# Side-chain substitutions in an antibody Fv against an OsmC family protein

The target, an OsmC family protein, has the sequence: MISVLWSNHSYTVNSDNTYEAPAGARQSPMDILCESLGMCIAVSLVRLMGDAGLDSNLLTVEVVPHKAHGGAPRVENMNVSVIFPGALSTEIKEKLLLQASRVCTIGNTLKRGSEITYEIKP

The starting Fv is: VH: EVQLVQSGAEVKKPGASVKVSCKASGYTFTSWYIHWVRQAPGQGLEWIGGINPKYGRTVYRRKFQGRVTMTADTSTSTVYMELSSLRSEDTAVYYCARVGHGLELDVWGQGTLVTVSS VL: DVQVTQSPSSLSASVGDRVTITCRSSQSPKNEVLSLLLSWYLHKPGKAPQLLIYEASKRASGVPDRFSGSGSGTDFTLTISSLQPEDFATYYCMQNSYKNGTFGQGTKVEIK

Predicted starting complex, target first:
């Protein structure tokens, strides 16, 4: 699980180290993927909440990936959970999350897929 | 029962200050913002500003910036609004109201008439 | 500076009439959560304002079914399906946040 916390005008990222990092690396590729999504949603929410005059301090976004059970190795789905600070109604929270998901480049890219090309350089 | 009870009517001279109290009961005082709204005779409702009682953080409408001060006393569950340099156009009924989780003004004080006259 | 424009400024109606009041916000429609920060109030002389509708369309506790709110983006409507004698009052919409609040200028509903 990757957790992204927005507090005191800064982002803090934590990992439960579910995926082992390669030798010499600080994070697994899976953790980096989850962090990218979590950060994208968090930044989008902080902006949307600020524009609406809502307090975003202590906003937390958690991301859990689920690998496919068969076929080629891939992430089959990713669960994004949001902990909103303060006491907001469920309808406001759902609207904010829906809007954040629409404007999140990483989330949109993961949902539609991206064409990947390979090149060998000299 | 959730209630906001305001201090009584006041008569002031131009140039004076007025401080209106708003005592909250029936809920956790520090968990809810309080806004202040006024209505001058023959006019509509006008938002003045608001306070987060937990941290004392305030925001004021630009027109009132520099003349209004809002404070909270958590020991008595009371919010205060002070308006200085009073003018005759500040004659109005002043309301405090609690900000609900949908940002609605869900509970209102009974109103405080402030009259500014020579 | 969010402006909220209410229409009409006054109207005359009879008991049993359907009444419609509109509210337009100058806010950008890009932030859709702002459409949920719209509420409607009833105000009678000598009384505190009373919340009728919050989050654009939800009735507050104890508010009769004849009151309904609708709208999204920048355009919002309060409807009274069958006007009653106690409904003659001034109605306000408000767009609110923790940082800012703006009332419409009000709609006075008078008996014909």
């Amino acid at each position: 699980m990757i957790s992204v916390l927005w507090s005191n005008h800064s982002y803090t990222v934590n990992s439960d180290n579910t995926y082992e990092a390669p030798a010499g690396a600080r994070q697994s590729p899976m953790d980096i993927l989850c962090e990218s999504l979590g950060m994208c949603i968090a930044v989008s929410l902080v902006r949307l909440m600020g524009d609406a005059g809502l307090d975003s301090n202590l906003l937390t976004v958690e991301v859990v990936p689920h690998k496919a059970h068969g076929g080629a190795p891939r992430v089959e789905n990713m669960n994004v959970s949001v902990i909103f600070p303060g006491a907001l109604s469920t309808e406001i929270k759902e609207k904010l999350l829906l809007q954040a998901s629409r404007v999140c480049t990483i989330g949109n890219t993961l949902k539609r897929g991206s064409e990947i090309t390979y090149e060998i350089k000299p | 029962e959730v209630q906001l009870v305001q201090s009584g009517a006041e008569v002031k001279k131009p140039g004076a200050s007025v401080k209106v109290s708003c005592k909250a009961s029936g809920y956790t005082f520090t968990s809810w913002y309080i806004h202040w709204v006024r209505q001058a005779p023959g006019q509509g409702l006008e938002w003045i500003g608001g306070i987060n009682p937990k941290y004392g953080r305030t925001v004021y409408r630009r027109k009132f910036q520099g003349r209004v001060t809002m404070t909270a006393d958590t020991s008595t569950s009371t919010v205060y609004m002070e308006l200085s340099s009073l003018r005759s156009e500040d004659t109005a009924v002043y309301y405090c109201a609690r900000v609900g989780h949908g940002l609605e003004l869900d509970v209102w004080g009974q109103g405080t008439l402030v009259t500014v006259s020579s | 500076d969010v402006q909220v424009t209410q229409s009409p400024s006054s109207l005359s109606a009879s008991v049993g009439d359907r009444v419609t009041i509109t509210c337009r916000s100058s806010q950008s429609p890009k932030n859709e959560v702002l459409s949920l920060l719209l509420s409607w109030y009833l105000h009678k002389p000598g009384k505190a304002p009373q919340l009728l509708i919050y989050e654009a369309s939800k009735r507050a506790s104890g508010v009769p079914d004849r009151f309904s709110g609708s709208g999204s983006g920048t355009d919002f409507t309060l409807t009274i399906s069958s006007l009653q004698p106690e409904d003659f009052a001034t109605y306000y919409c408000m767009q609110n946040s923790y940082k800012n609040g703006t009332f419409g200028q009000g709609t006075k509903v008078e008996i014909k």

The site joins two stretches of the target. One runs from helical Leu48, Asp51 and Ala52 into a loop at Gly53, Leu54 and Asp55. The other leads from a loop at Ala87, Leu88 and Ser89 into a helix bearing Glu91, Ile92, Lys95, Leu96, Gln99 and Arg102.

Binder residues are marked VH or VL and numbered sequentially along each chain. Each round modifies the current lead, the best design so far. All structures and changes in binding are computed, not measured.

## Round 1: VH S31D

VH Ser31, in CDR-H1, has no persistent contact with the target. Relative to the starting design, the predicted outcome of placing aspartate here is a gain, and the variant becomes the current lead.

The aspartate has no stable partner either. VL Ser97 gains a hydrogen bond to the backbone of target Gly53, but local contacts do not explain the improvement.

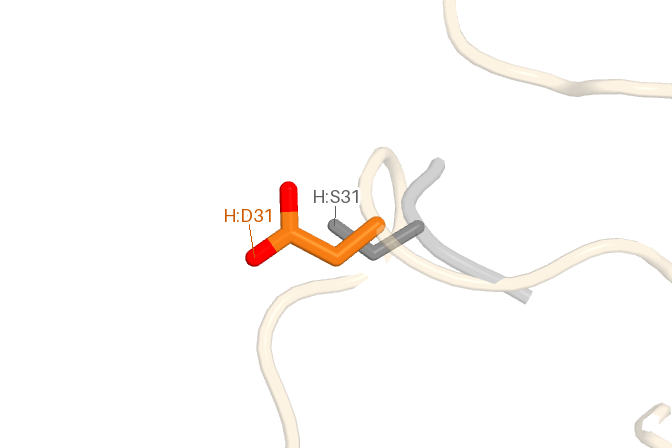
VH S31D, with the old side chain gray and the new one orange; target residues, blue in close-ups, are too distant to appear. Only one of the repeated predictions is pictured each time, with dashes for its possible hydrogen bonds; only those that persist from model to model count as bonds in the text.

## Round 2: VL L36V

VL Leu36, in CDR-L1, rests against Glu91, Ile92 and Lys95 of the target helix. Carrying valine instead, the binder is expected to attach far less firmly, so leucine stays.

The variant cannot be placed reliably on the target. Valine is shorter and branches nearer the backbone, which suggests that this surface needs leucine's particular shape as well as its hydrophobicity.

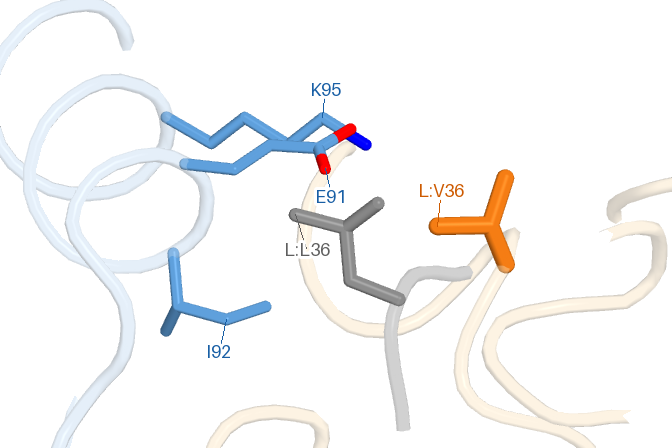
VL L36V beside target Glu91, Ile92 and Lys95.

## Round 3: VL Y98Q

VL Tyr98, in CDR-L3, shares a main-chain hydrogen bond with target Gly53 and lies against target Leu54 and Leu88. Glutamine here is predicted to be a large improvement, and it joins the current lead.

Glutamine keeps the Gly53 bond and Leu54 contact, gives up Leu88, and hydrogen-bonds to the backbone of target Asp55. VH Tyr33 also gains a bond to Asp55. A flexible amide probably suits the polar groups of this loop better than a bulky ring does.

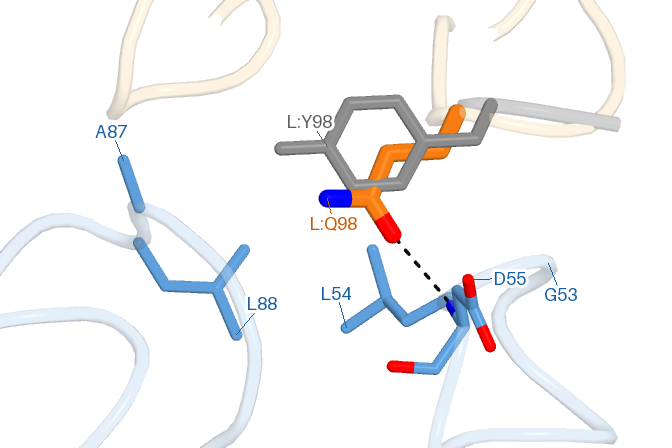
VL Y98Q with target Gly53, Leu54, Asp55, Ala87 and Leu88.

## Round 4: VH H101Q

VH His101, in CDR-H3, lies along target Ala87, Leu88 and Ser89, bonding to Ser89 backbone to backbone. Against the current lead, the computed result for glutamine is essentially a tie, and histidine is retained.

Glutamine reproduces these contacts, while VH Trp32 comes to touch target Ala87. The main-chain bond requires no particular side chain, which may explain the tolerance.

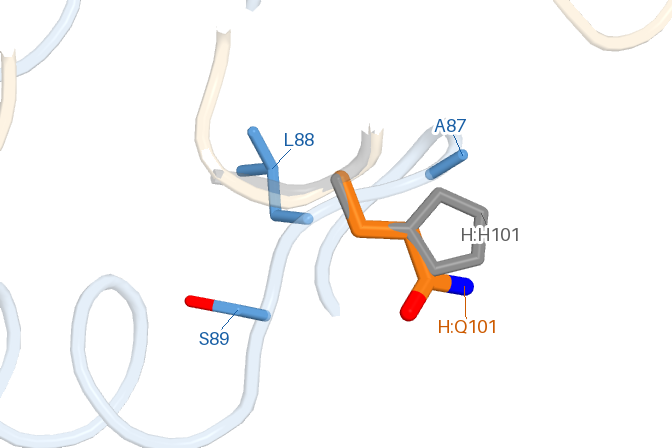
VH H101Q alongside target Ala87, Leu88 and Ser89.

## Round 5: VH R57K + VL K30G

VH Arg57, in CDR-H2, only grazes target Asp55, and VL Lys30, in CDR-L1, hydrogen-bonds through its backbone to target Gln99. With lysine and glycine in their respective places, the binder is predicted to hold about as firmly, leaving the current lead unchanged.

VH Lys57 makes no lasting contact, VL Gly30 preserves the Gln99 bond, and the VL Val33 backbone gains one to the same residue. Neither original side chain seems important, although opposing effects could cancel.

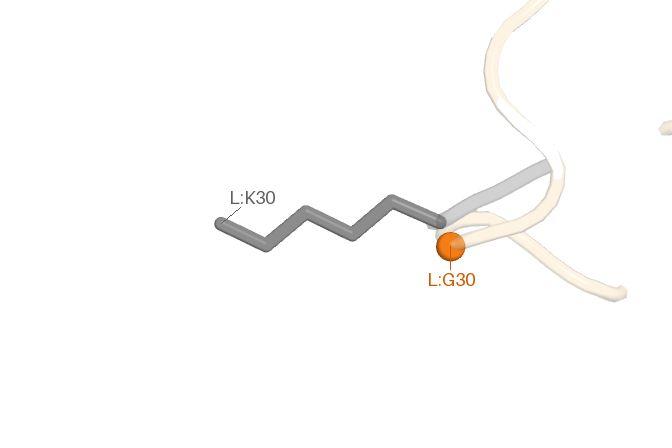
VL K30G, with no target residue near enough to be drawn.

## Round 6: VL L37F

VL Leu37, in CDR-L1, contacts target Ile92. Phenylalanine is modelled as roughly neutral for binding and is not carried forward.

The ring reaches target Ala52 and Leu54 as well as Ile92, and a backbone bond to target Gln99 passes from VL Glu32 to VL Val33. There appears to be room for a larger hydrophobe, but little reward for filling it.

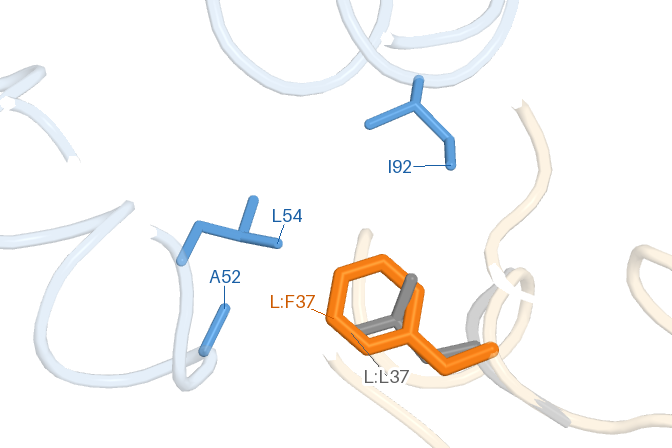
VL L37F among target Ala52, Leu54 and Ile92.

## Round 7: VL S97Y

VL Ser97, in CDR-L3, sits against target Gly53 and hydrogen-bonds to the target backbone at Ala52 and Gly53. Compared with the current lead, the predicted outcome for tyrosine is a large loss, so serine remains.

Tyrosine merely brushes these residues, without the hydrogen bonds. VH Tyr33 also loses target Asp55, and VL Val33 loses target Ile92. The ring probably cannot fit where a small hydroxyl meets the target backbone, and so disturbs the wider interface.

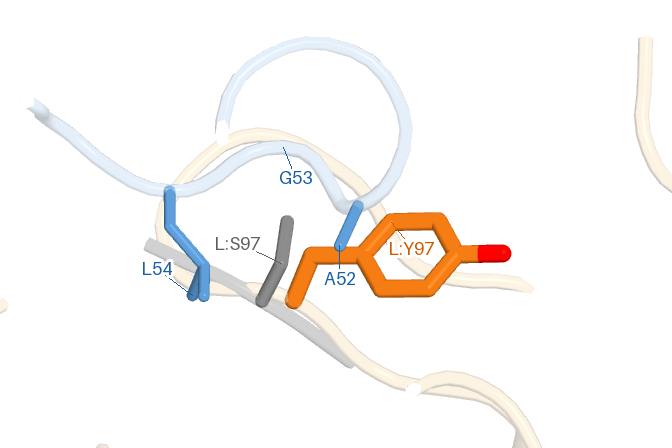
VL S97Y near target Ala52, Gly53 and Leu54.

## Round 8: VL K99Y

VL Lys99, in CDR-L3, touches target Gly53 and Asp55 and shares a main-chain bond with Gly53. Bearing tyrosine here, the binder is expected to attach less firmly, and the substitution is set aside.

Tyrosine retains those interactions, adding contact with target Leu54 and a hydrogen bond to Asp55, so the contacts do not account for the loss. One possibility is that lysine's positive charge is useful near the acidic Asp55.

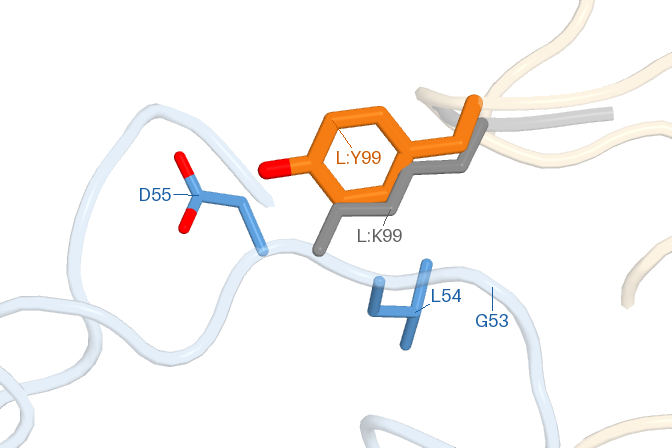
VL K99Y with target Gly53, Leu54 and Asp55.

## Round 9: VH G102L + VL E55Q

VH Gly102, in CDR-H3, lightly touches target Ser89 and Ile92. VL Glu55, in CDR-L2, hydrogen-bonds to Ser89 but lies near the like charge of target Glu91. Together, leucine and glutamine are predicted to impair binding severely, and the current lead stands.

No dependable bound arrangement emerges. Glutamine should relieve the repulsion, but leucine may crowd the target or distort a loop that needs glycine. The effects of the two substitutions cannot be separated.

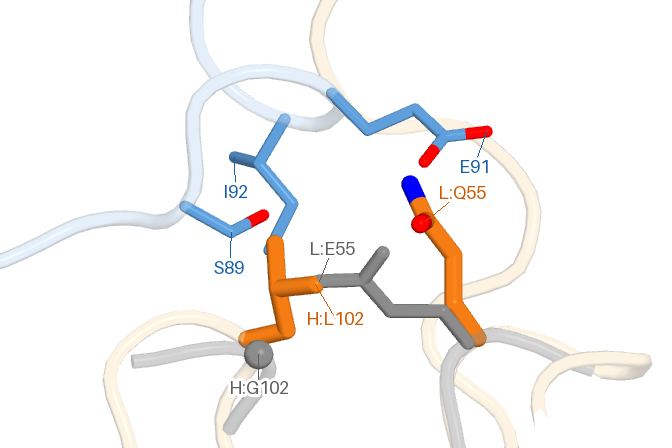
VH G102L + VL E55Q superimposed on the earlier design's pose, with target Ser89, Glu91 and Ile92.

## Round 10: VL S97R

Arginine now replaces VL Ser97, the hydrogen-bonding partner of the target backbone at Ala52 and Gly53. The computed outcome against the current lead is a loss, and serine is kept.

Arginine lies against both residues but bonds to neither. As with tyrosine, the likely cost is the removal of a short polar group suited to this backbone.

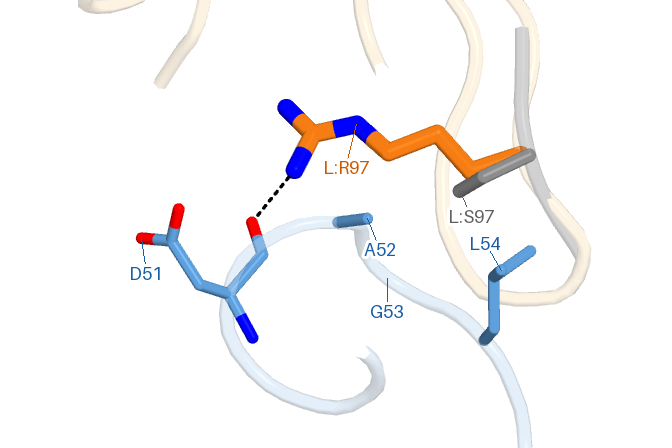
VL S97R beside target Asp51, Ala52, Gly53 and Leu54.

## Round 11: VH H101E + VH L103M

In CDR-H3, VH His101 contacts target Ala87, Leu88 and Ser89, while VH Leu103 contacts target Leu54. With glutamate and methionine at these positions, the binder is predicted to attach more firmly and becomes the current lead.

Glutamate preserves histidine's contacts, including the main-chain bond to Ser89, and methionine spans target Leu54 and Leu88. VH Trp32 gains contact with target Ala87, whereas VL Val33 parts from target Lys95 and VL Gln98 from target Leu54. A flexible hydrophobe bridging both target loops may help, but neither substitution is tested alone.

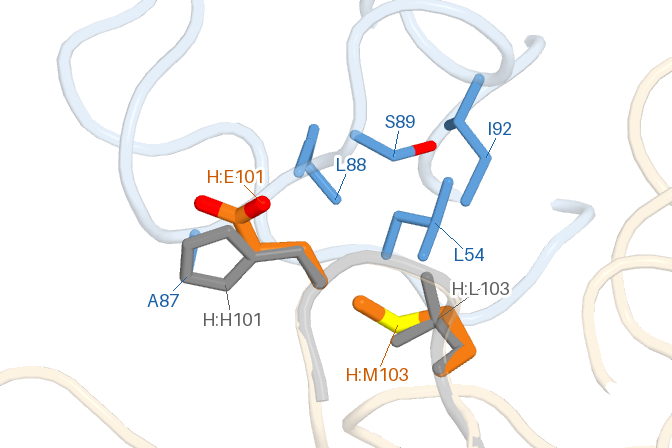
VH H101E + VH L103M with target Leu54, Ala87, Leu88, Ser89 and Ile92.

## Round 12: VL L34I + VL L36I

In CDR-L1, VL Leu34 meets target Ala52, and VL Leu36 meets target Glu91, Ile92 and Lys95. Isoleucine at both positions is modelled as a major impairment, so both leucines stay.

The variant's placement on the target is uncertain. Isoleucine matches leucine in size, pointing to branching as the likely difficulty. This agrees with VL L36V, though either substitution could be responsible.

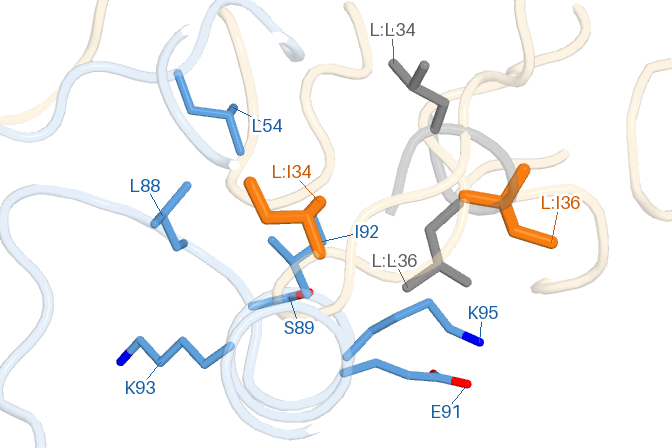
VL L34I + VL L36I overlaid on the earlier design's pose, with target residues including Leu54, Glu91, Ile92 and Lys95.

## Round 13: VH M103F

VH Met103 lies against target Leu54 and Leu88. With the current lead as reference, the predicted outcome for phenylalanine is a large loss, and methionine is retained.

The ring keeps both contacts and adds target Ile92. However, VH Trp32 leaves target Ala87, and hydrogen bonds disappear from VH Tyr33 to target Asp55 and from VL Ser97 to target Ala52. A rigid ring plausibly pushes neighbouring loops out of position.

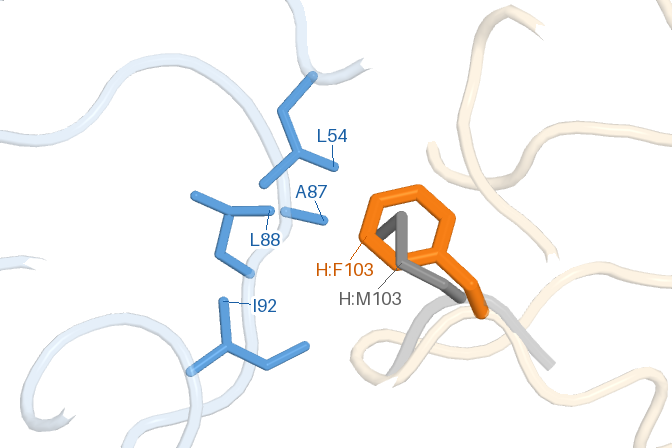
VH M103F among target Leu54, Ala87, Leu88 and Ile92.

## Round 14: VL L36W

Tryptophan replaces VL Leu36, which rests on target Glu91, Ile92 and Lys95. The resulting binder is expected to hold far less firmly and is not adopted.

No trustworthy complex is obtained. Since smaller and larger replacements both fare poorly, this position probably depends on a close match of shape.

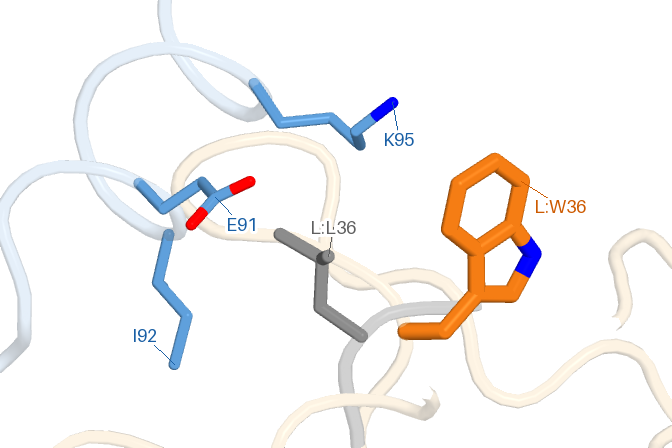
VL L36W laid onto the earlier design's pose, with target Glu91, Ile92 and Lys95.

## The highest-ranked design

The best design carries VH S31D + VH H101E + VH L103M + VL Y98Q. Its interface is modelled with confidence, and it is predicted to bind far better than the starting Fv.

Its sequence is: VH: EVQLVQSGAEVKKPGASVKVSCKASGYTFTDWYIHWVRQAPGQGLEWIGGINPKYGRTVYRRKFQGRVTMTADTSTSTVYMELSSLRSEDTAVYYCARVGEGMELDVWGQGTLVTVSS VL: DVQVTQSPSSLSASVGDRVTITCRSSQSPKNEVLSLLLSWYLHKPGKAPQLLIYEASKRASGVPDRFSGSGSGTDFTLTISSLQPEDFATYYCMQNSQKNGTFGQGTKVEIK

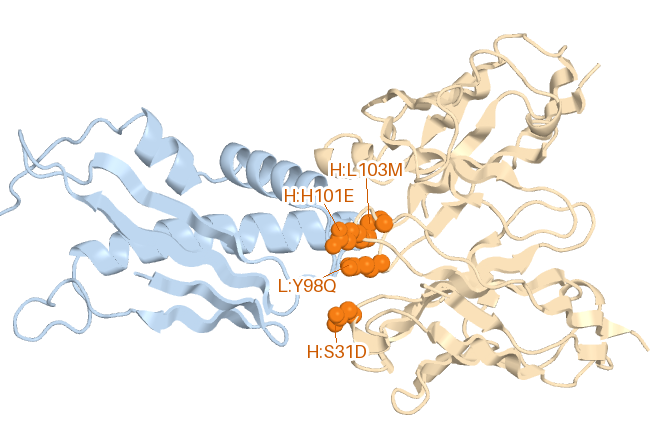
The final complex, with the target pale blue, the binder pale orange and side chains that differ from the start as orange spheres.

## What the target wants from a binder

Along target Ala52 to Asp55, the predictions favour polar side chains: a small hydroxyl at VL 97 and an amide at VL 98, both bonding to the target backbone, and lysine over tyrosine at VL 99. On the helix around target Ile92 they favour leucine at VL 36, while VL 37 accepts leucine or phenylalanine. Salt bridges from VL Glu32 to target Arg102 and from VL Lys58 to target Glu91 flank this patch, although their contribution is untested.

Across target Leu54 and Ala87 to Ser89, the preferred combination is flexible methionine at VH 103 with glutamate at VH 101, whose hydrogen bond uses the main chain. Aspartate is favoured at VH 31 without an evident partner.

The predictions disfavour bulky residues at VL 97, phenylalanine at VH 103, valine or tryptophan at VL 36, paired isoleucines at VL 34 and VL 36, and VH G102L + VL E55Q. Added contact alone does not improve modelled binding here, and no newly introduced aromatic ring outperforms the side chain it replaces.